Biochemist: The target is a plasmid stabilization system protein from Alphaproteobacteria: MTRPWRLTRQAEESLTEIALWTYETFGPAQAEAYEAELLDCCERIAAGEAVTQGCDVLVPGAEGLRFARAGGHHVVFVEREGAVVVVDVVHQRMDLARRVRELGH

The starting antibody Fv, numbered sequentially along each chain, is: VH: QVQLVQSGAEVKKPGASVKVSCKASGYTFTKYTMHWVRQAPGQGLEWMGTILSKDGEIKYNEKFKGKATMTSDTSASTAYMELSSLRSDDTAVYYCARSVGPARLVFPYWGQGTTVTVSS VL: DIVMTQSPSTLSASVGDRVTITCKASQSIDKELAWYQQKPGKAPKLLISDASILVSGVPSRFSGSGSGTEFTLTISSLQPDDFATYFCQQFYSDTATFGQGTKLEIK

Predicted starting complex, target first:
């Protein structure tokens, strides 16, 4: 059974920006497809089917924050009360450690 | 529309320095990374490095550490690259380029290029 | 660094021909490969990202394929505007590296 999952406001804003960037370069079909890929990753995380890692490998003291790769991004999440909360979607070339510090600390 | 406009061509003597500018418009400058790519005459493309426009964090190609210095001015939406201690093999066209989104090393937008010629 | 090797270095072809350019990576880069077109005196133009995804406005005669270590750019029916130099570029690592280029010349 797939756990419930949701996006924080920050994660929703990040997905909106990613969709705009993708649309600008590749058009609406690719923007829709890439957004679906990112959302499918969220579903797989909630189902326990995604390969995930602890953010503490990057930021000491970031216990509880985890990430999974989807396309060119990392989906950053926490597990709370039997649910998955997606807290951000961060481009893999960004300083993930800095963004994790901003989210959890 | 995204537009990158670079400073004009430069002719320099060996040992001098040059600072190339890249003025961005048509997007929020601080939400993207800027990149510098060089092309020597008749040669291919070499990525020189990346500057994060928001906080000035830089990733240099190791080949250009000590040769190139990248900076930005967020209030002017302008990126800069300075080349020091110029030699004849620094003669090239230097491009600025903006990525797709922040920090993805794929370049849909390019400046027109700045030709730097180093001759004695 | 991930080395990108293109073949052939030069390709002669006629208007209407189908041409294929190959790019090989020194290690797997999944599908994280871009193709650029460059004409003399001009900046490179992005044609394709992620091995096969066309940029808006690029003619449909251009296509890309491949994954892992081997990639191809295909032009299905050459037009006069297509004679240029083509570069592949990996973006799998945190550094970008370009192939050495393939010059497509009119026969």
């Amino acid at each position: 059974m797939t756990r419930p999952w949701r996006l924080t406001r920050q994660a929703e804003e990040s997905l909106t920006e990613i969709a705009l960037w993708t649309y600008e370069t590749f058009g609406p079909a690719q923007a829709e497809a890439y957004e679906a890929e990112l959302l499918d990753c969220c579903e797989r995380i909630a189902a326990g089917e995604a390969v995930t890692q602890g953010c503490d490998v990057l930021v000491p003291g970031a216990e509880g924050l985890r990430f999974a790769r989807a396309g060119g991004h990392h989906v950053v999440f926490v597990e709370r009360e039997g649910a998955v909360v997606v807290v951000d979607v961060v481009h893999q070339r960004m300083d993930l450690a800095r963004r994790v510090r901003e989210l959890g600390h | 529309q995204v537009q990158l406009v670079q400073s004009g061509a430069e002719v320099k003597k060996p040992g001098a320095s040059v600072k190339v500018s890249c003025k961005a418009s048509g997007y929020t400058f601080t939400k993207y990374t800027m990149h510098w790519v060089r092309q020597a005459p008749g040669q291919g493309l070499e990525w020189m490095g990346t500057i994060l426009s928001k906080d000035g964090e830089i990733k240099y190609n190791e080949k250009f550490k000590g040769k190139a210095t990248m900076t930005s001015d967020t209030s002017a939406s302008t990126a800069y690259m300075e080349l020091s201690s110029l030699r004849s093999d620094d003669t090239a066209v230097y491009y600025c380029a903006r990525s797709v989104g922040p920090a993805r090393l794929v370049f849909p937008y390019w400046g027109q290029g700045t030709t730097v010629t180093v001759s004695s | 660094d991930i080395v990108m090797t293109q073949s052939p270095s030069t390709l002669s072809a006629s208007v209407g021909d189908r041409v294929t350019i190959t790019c090989k990576a020194s290690q797997s880069i999944d599908k994280e490969l871009a193709w650029y077109q460059q004409k003399p005196g001009k900046a490179p133009k992005l044609l394709i990202s992620d091995a096969s995804i066309l940029v808006s406005g690029v003619p449909s005669r251009f296509s890309g394929s491949g994954s892992g270590t081997e990639f191809t750019l295909t032009i299905s029916s050459l037009q006069p505007d297509d004679f240029a130099t083509y570069f592949c570029q990996q973006f799998y690592s945190d550094t970008a590296t370009f192939g050495q280029g393939t010059k497509l010349e009119i026969k």

Structural biologist: All structures and binding effects here are predicted from modelled interfaces, not measured.

Biochemist: Would you expect VH T50Y with VL I53N to loosen the binder's hold?

Structural biologist: Yes, the predicted hold loosens, so the start remains the current lead. VH T50, in CDR-H2, has no steady contact, while VL I53, in CDR-L2, rests against target F26 and Q30. Polar asparagine may suit that phenyl ring poorly, but the mutant cannot be placed reliably, and either edit could be responsible.

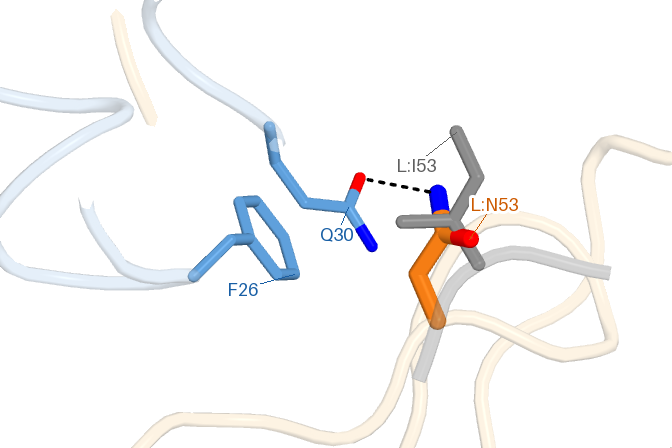
VL I53N beside target F26 and Q30, with the old side chain gray, the new one orange and target residues blue. In every panel, a dashed line is a polar contact in that particular model; some don't hold up in repeat predictions, and the text doesn't count them.

Biochemist: How does predicted affinity change with VH G101Y and VL V55A?

Structural biologist: It falls, and neither is kept. VH G101, in CDR-H3, only grazes target W21, while VL V55 lies against target T25 and F26. One edit adds bulk and the other trims a nonpolar contact, but without a trustworthy pose the cause stays open.

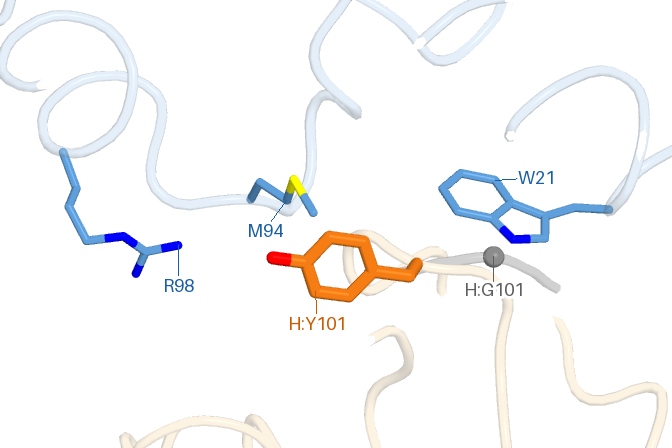
VH G101Y laid onto the earlier design's pose, near target W21, M94 and R98.

Biochemist: Is VH L52Y beneficial, detrimental or neutral?

Structural biologist: Beneficial in the prediction, making this mutant the current lead. In CDR-H2, leucine hardly reaches target R98, whereas tyrosine lies against it. An aromatic ring pairs well with arginine's flat, charged group, which plausibly outweighs VH V100 losing contact with target T25.

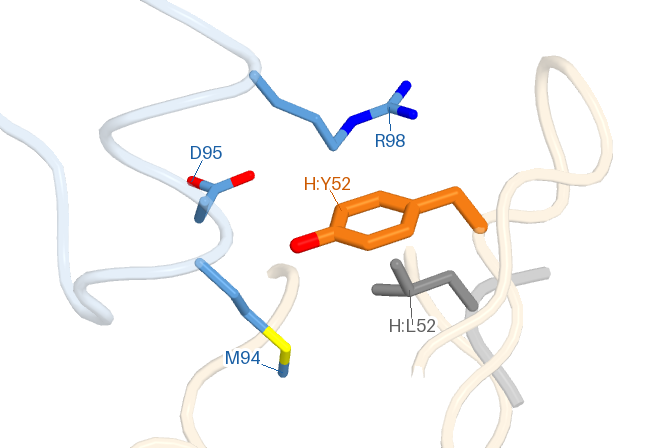
VH L52Y near target M94, D95 and R98.

Biochemist: If VH R104I were made, would binding suffer?

Structural biologist: No, predicted binding improves, and the edit is kept. The CDR-H3 arginine touches and hydrogen-bonds to target H91. Isoleucine gives up the bond but contacts both H91 and target W21, suggesting that a smaller, uncharged side chain fits better. VH V100 regains target T25, and VL S56 replaces VL V55 against target F26.

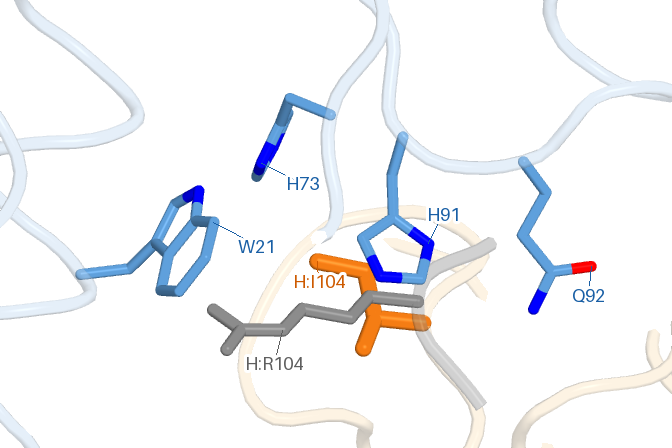
VH R104I among target W21, H73, H91 and Q92.

Biochemist: Does VH G101Y alone strengthen the hold?

Structural biologist: No, modelled binding weakens, so the current lead stands. Where glycine brushes target W21, tyrosine meets target I18, H91 and M94. However, VH I104 loses W21 and VL D94 loses M94, so the ring may be displacing its neighbours.

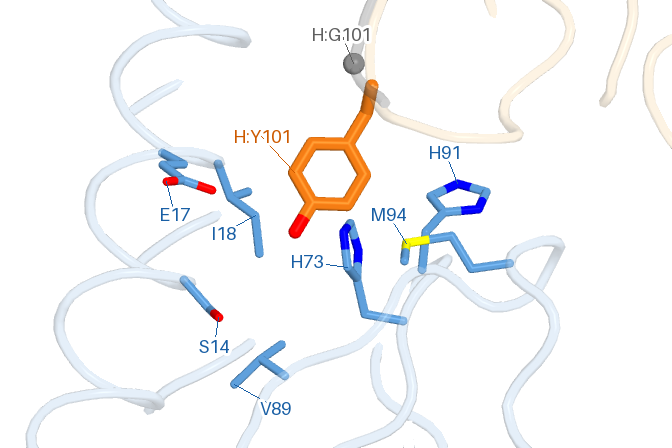
VH G101Y near target I18, H91 and M94.

Biochemist: Would you expect VH Y32F with VH G101Y to loosen the hold?

Structural biologist: No, the predicted hold tightens, and both enter the current lead. In CDR-H1, VH F32 presses against target W21, which the previous lead's tyrosine only skims. VH Y101 now contacts target W21, T22, H73 and H91, hydrogen-bonding to T22. VH P108 gains target T25, though VH A103, I104 and Y109 lose interactions with target D95, W21 and E24, respectively. Removing the hydroxyl at VH 32 may let Y101 settle differently, but Y32F's effect alone is unknown.

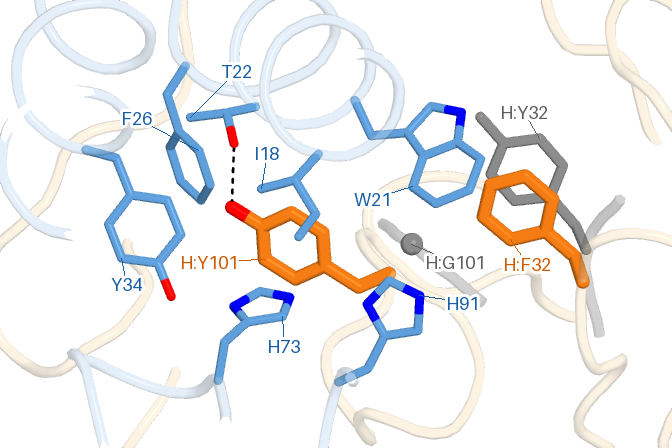
VH G101Y and Y32F around target W21, T22, H73 and H91.

Biochemist: Describe the change in predicted affinity from VH P108L.

Structural biologist: It holds about steady, and proline stays. Either residue at this CDR-H3 position touches target T25, so the larger side chain seems to add little, even though VH A103 recovers target D95.

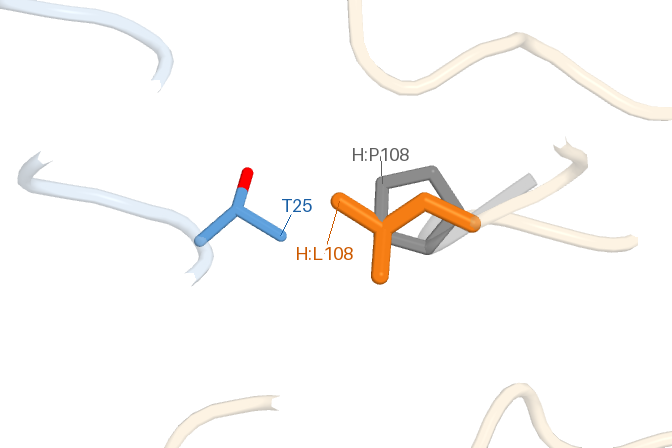
VH P108L beside target T25.

Biochemist: Choose a label for VH I104T with VL L54V: beneficial, detrimental or neutral.

Structural biologist: Beneficial, as computed, and both carry forward. Threonine keeps isoleucine's contact with target H91 and adds a hydrogen bond, a natural pairing of hydroxyl and histidine. VH A103 gains target D95, while VH Y101 leaves H91. VL 54 scarcely reaches target F26 with either residue, so threonine is the likelier contributor, though the edits are not separated.

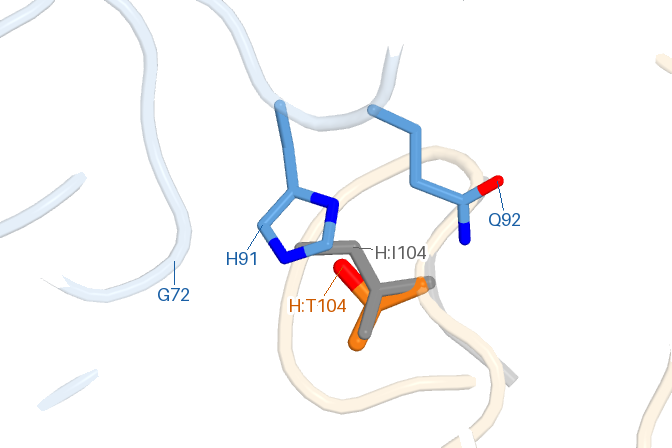
VH I104T near target G72, H91 and Q92.

Biochemist: Would binding suffer with VH Y101G?

Structural biologist: Yes, predicted binding suffers badly, so tyrosine stays. It nestles among target I18, W21, T22 and H73 and hydrogen-bonds to T22, whereas glycine merely brushes W21. VH V100 gains W21 and VH Y109 gains target E24, but these apparently cannot replace the ring.

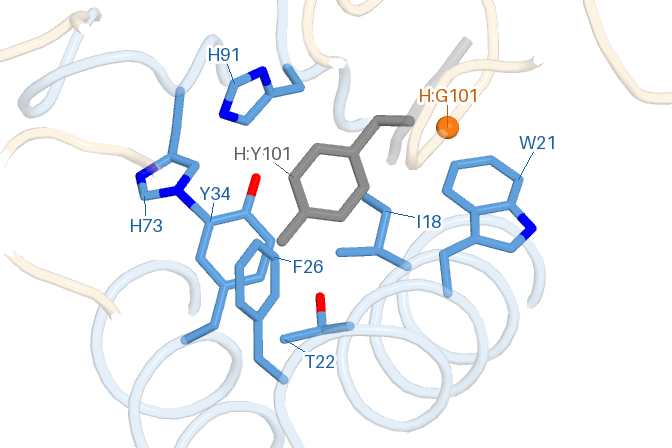
VH Y101G amid target I18, W21, T22 and H73.

Biochemist: Does VH V100Q with VL I53T strengthen binding?

Structural biologist: No, it is predicted to weaken, and both are dropped. Glutamine retains valine's contacts with target T25 and F26, adding hydrogen bonds to T25 and the target W21 backbone. VL T53 still meets target F26 and Q30, and VH Y101 trades packing against target T22 for H91. Both edits put polar groups beside F26, where shedding water may cost more than the new bonds repay.

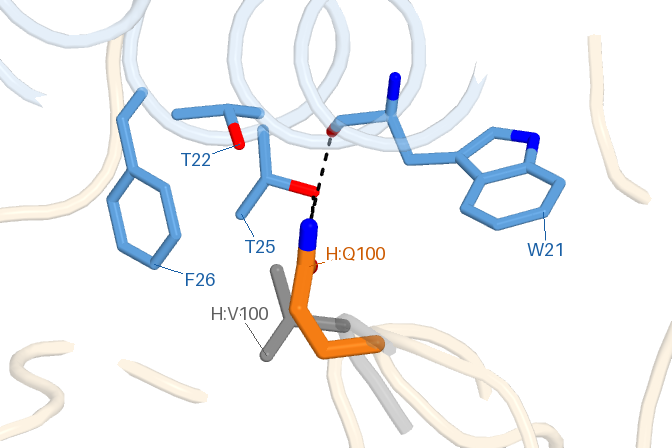
VH V100Q beside target W21, T22, T25 and F26.

Biochemist: Would you expect VH R98N to loosen the hold?

Structural biologist: Yes, the predicted hold loosens greatly, so arginine stays. VH R98, at the base of CDR-H3, forms a salt bridge with target E24 in the starting design but hardly touches it in the current lead. That contact doesn't explain so large a loss, and the mutant has no dependable pose. Arginine may support the loop's shape.

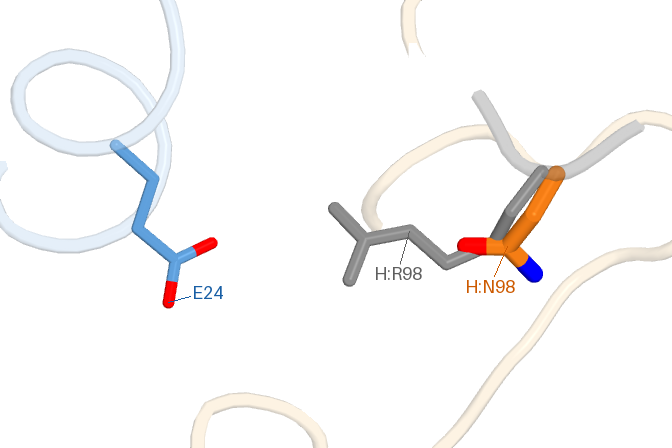
VH R98N laid onto the earlier design's pose, near target E24.

Biochemist: What happens to predicted affinity with VH Y101G and VH P108L?

Structural biologist: It falls sharply, leaving the current lead unchanged. Leucine preserves the contact with target T25, but the tyrosine's packing and hydrogen bond vanish. VH K31 also loses its salt bridge to target E17, and VH F32 and V100 lose target W21 and F26, respectively. The earlier single edits point to glycine as the main cause.

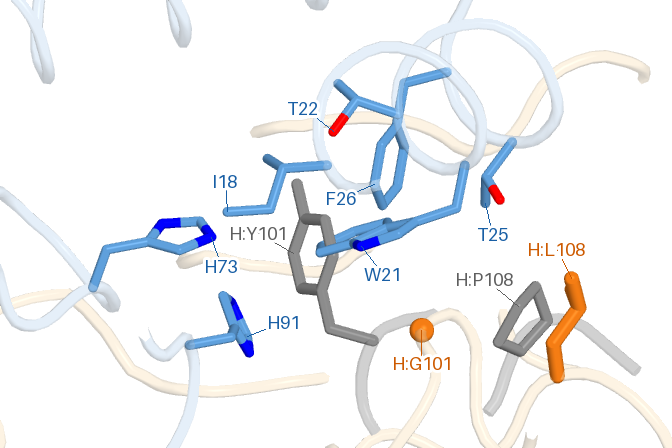
VH Y101G and P108L near target I18, W21, T22 and T25.

Biochemist: Is VH Y101G with VH T104I beneficial, detrimental or neutral?

Structural biologist: Strongly detrimental in the prediction, so neither is kept. Isoleucine touches target W21 and H91 but forfeits threonine's hydrogen bond, and glycine again vacates the tyrosine's site. VH Y109 gains target E24, apparently too little compensation.

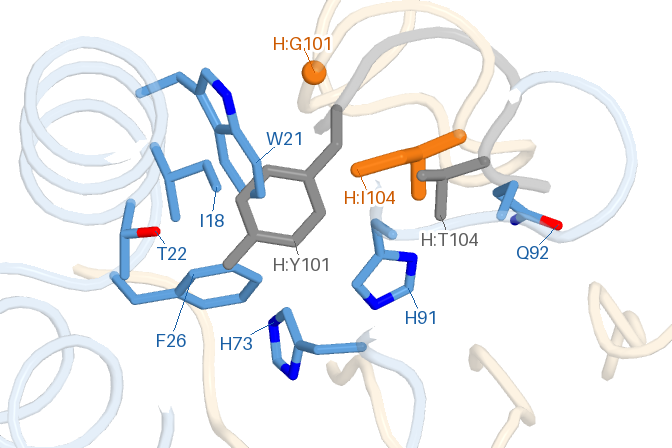
VH Y101G and T104I near target W21, T22, H73 and H91.

Biochemist: If VH Y101F and VH P108A were made, would binding suffer?

Structural biologist: Yes, modelled binding suffers, and the current lead stands. Phenylalanine keeps the ring's contacts and adds target H91, but cannot hydrogen-bond to target T22. Alanine largely loses proline's contact with target T25. Either loss could matter.

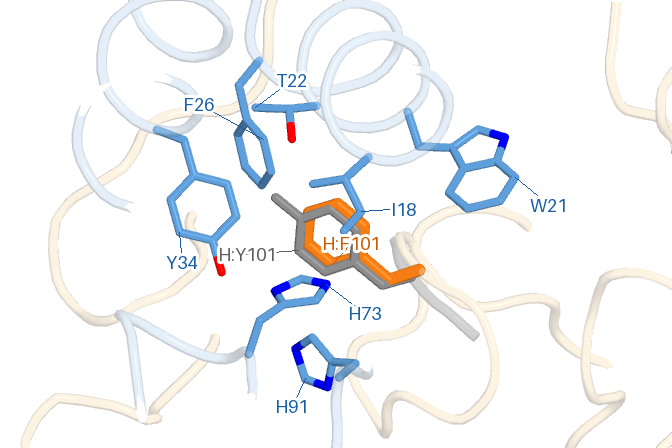
VH Y101F among target I18, W21, T22, H73 and H91.

Biochemist: Does VH Y101L with VL S56Q strengthen the hold?

Structural biologist: No, predicted binding is much weaker, and neither is kept. Leucine reaches target I18, W21 and H91 but loses T22 and H73. VL Q56 preserves serine's backbone hydrogen bond with target T25 and its contact with target F26, so losing the tyrosine seems the likelier cause.

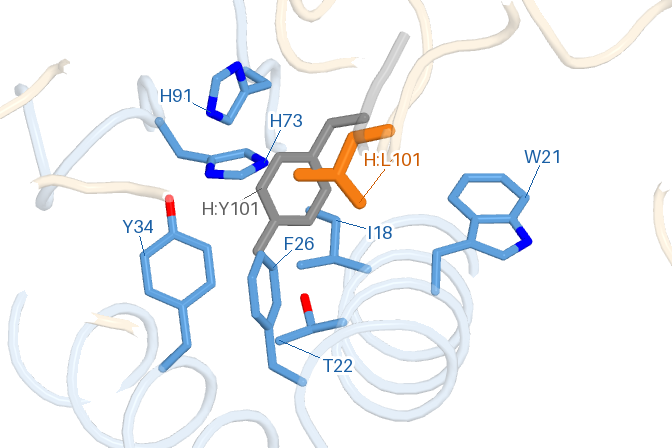
VH Y101L among target I18, W21, T22, H73 and H91.

Biochemist: Which design is best overall?

Structural biologist: The current lead, carrying VH Y32F, L52Y, G101Y and R104T plus VL L54V. It is predicted to bind far better than the start, with a confidently modelled interface. Its sequence is: VH: QVQLVQSGAEVKKPGASVKVSCKASGYTFTKFTMHWVRQAPGQGLEWMGTIYSKDGEIKYNEKFKGKATMTSDTSASTAYMELSSLRSDDTAVYYCARSVYPATLVFPYWGQGTTVTVSS VL: DIVMTQSPSTLSASVGDRVTITCKASQSIDKELAWYQQKPGKAPKLLISDASIVVSGVPSRFSGSGSGTEFTLTISSLQPDDFATYFCQQFYSDTATFGQGTKLEIK

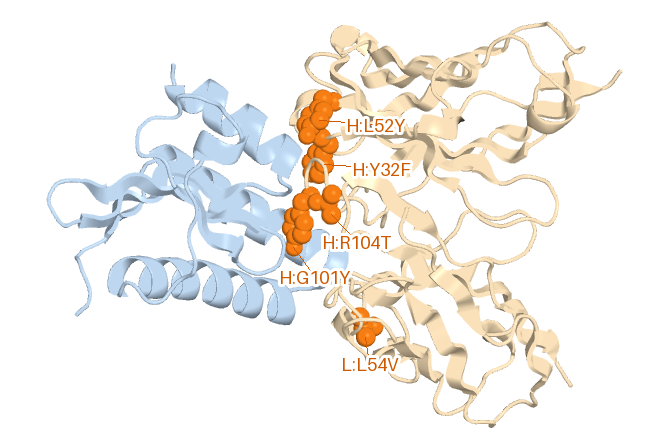
The final complex, with the target pale blue, the binder pale orange and side chains differing from the start as orange spheres.

Biochemist: What does this target want from a binder?

Structural biologist: The predictions favor tyrosine at VH 101, lodged among target I18, W21, T22 and H73 and bonded to T22, when accompanied by VH F32 against W21. They also favor an uncharged residue at VH 104, probably best a threonine bonding to target H91, and VH Y52 against target M94 and R98.

Nonpolar VH V100, VH P108, VL I53 and VL V55 cover the patch around target T25 and F26. Salt bridges link VH K31 to target E17, VH D55 and E57 to target R98, and VL E32 to target R69.

The predictions argue against shrinking VH Y101, introducing it while VH 32 is still tyrosine, or replacing VH R98 with asparagine. More tentatively, since those edits come in pairs, they disfavor polar replacements at VH 100 and VL 53, even when these add hydrogen bonds.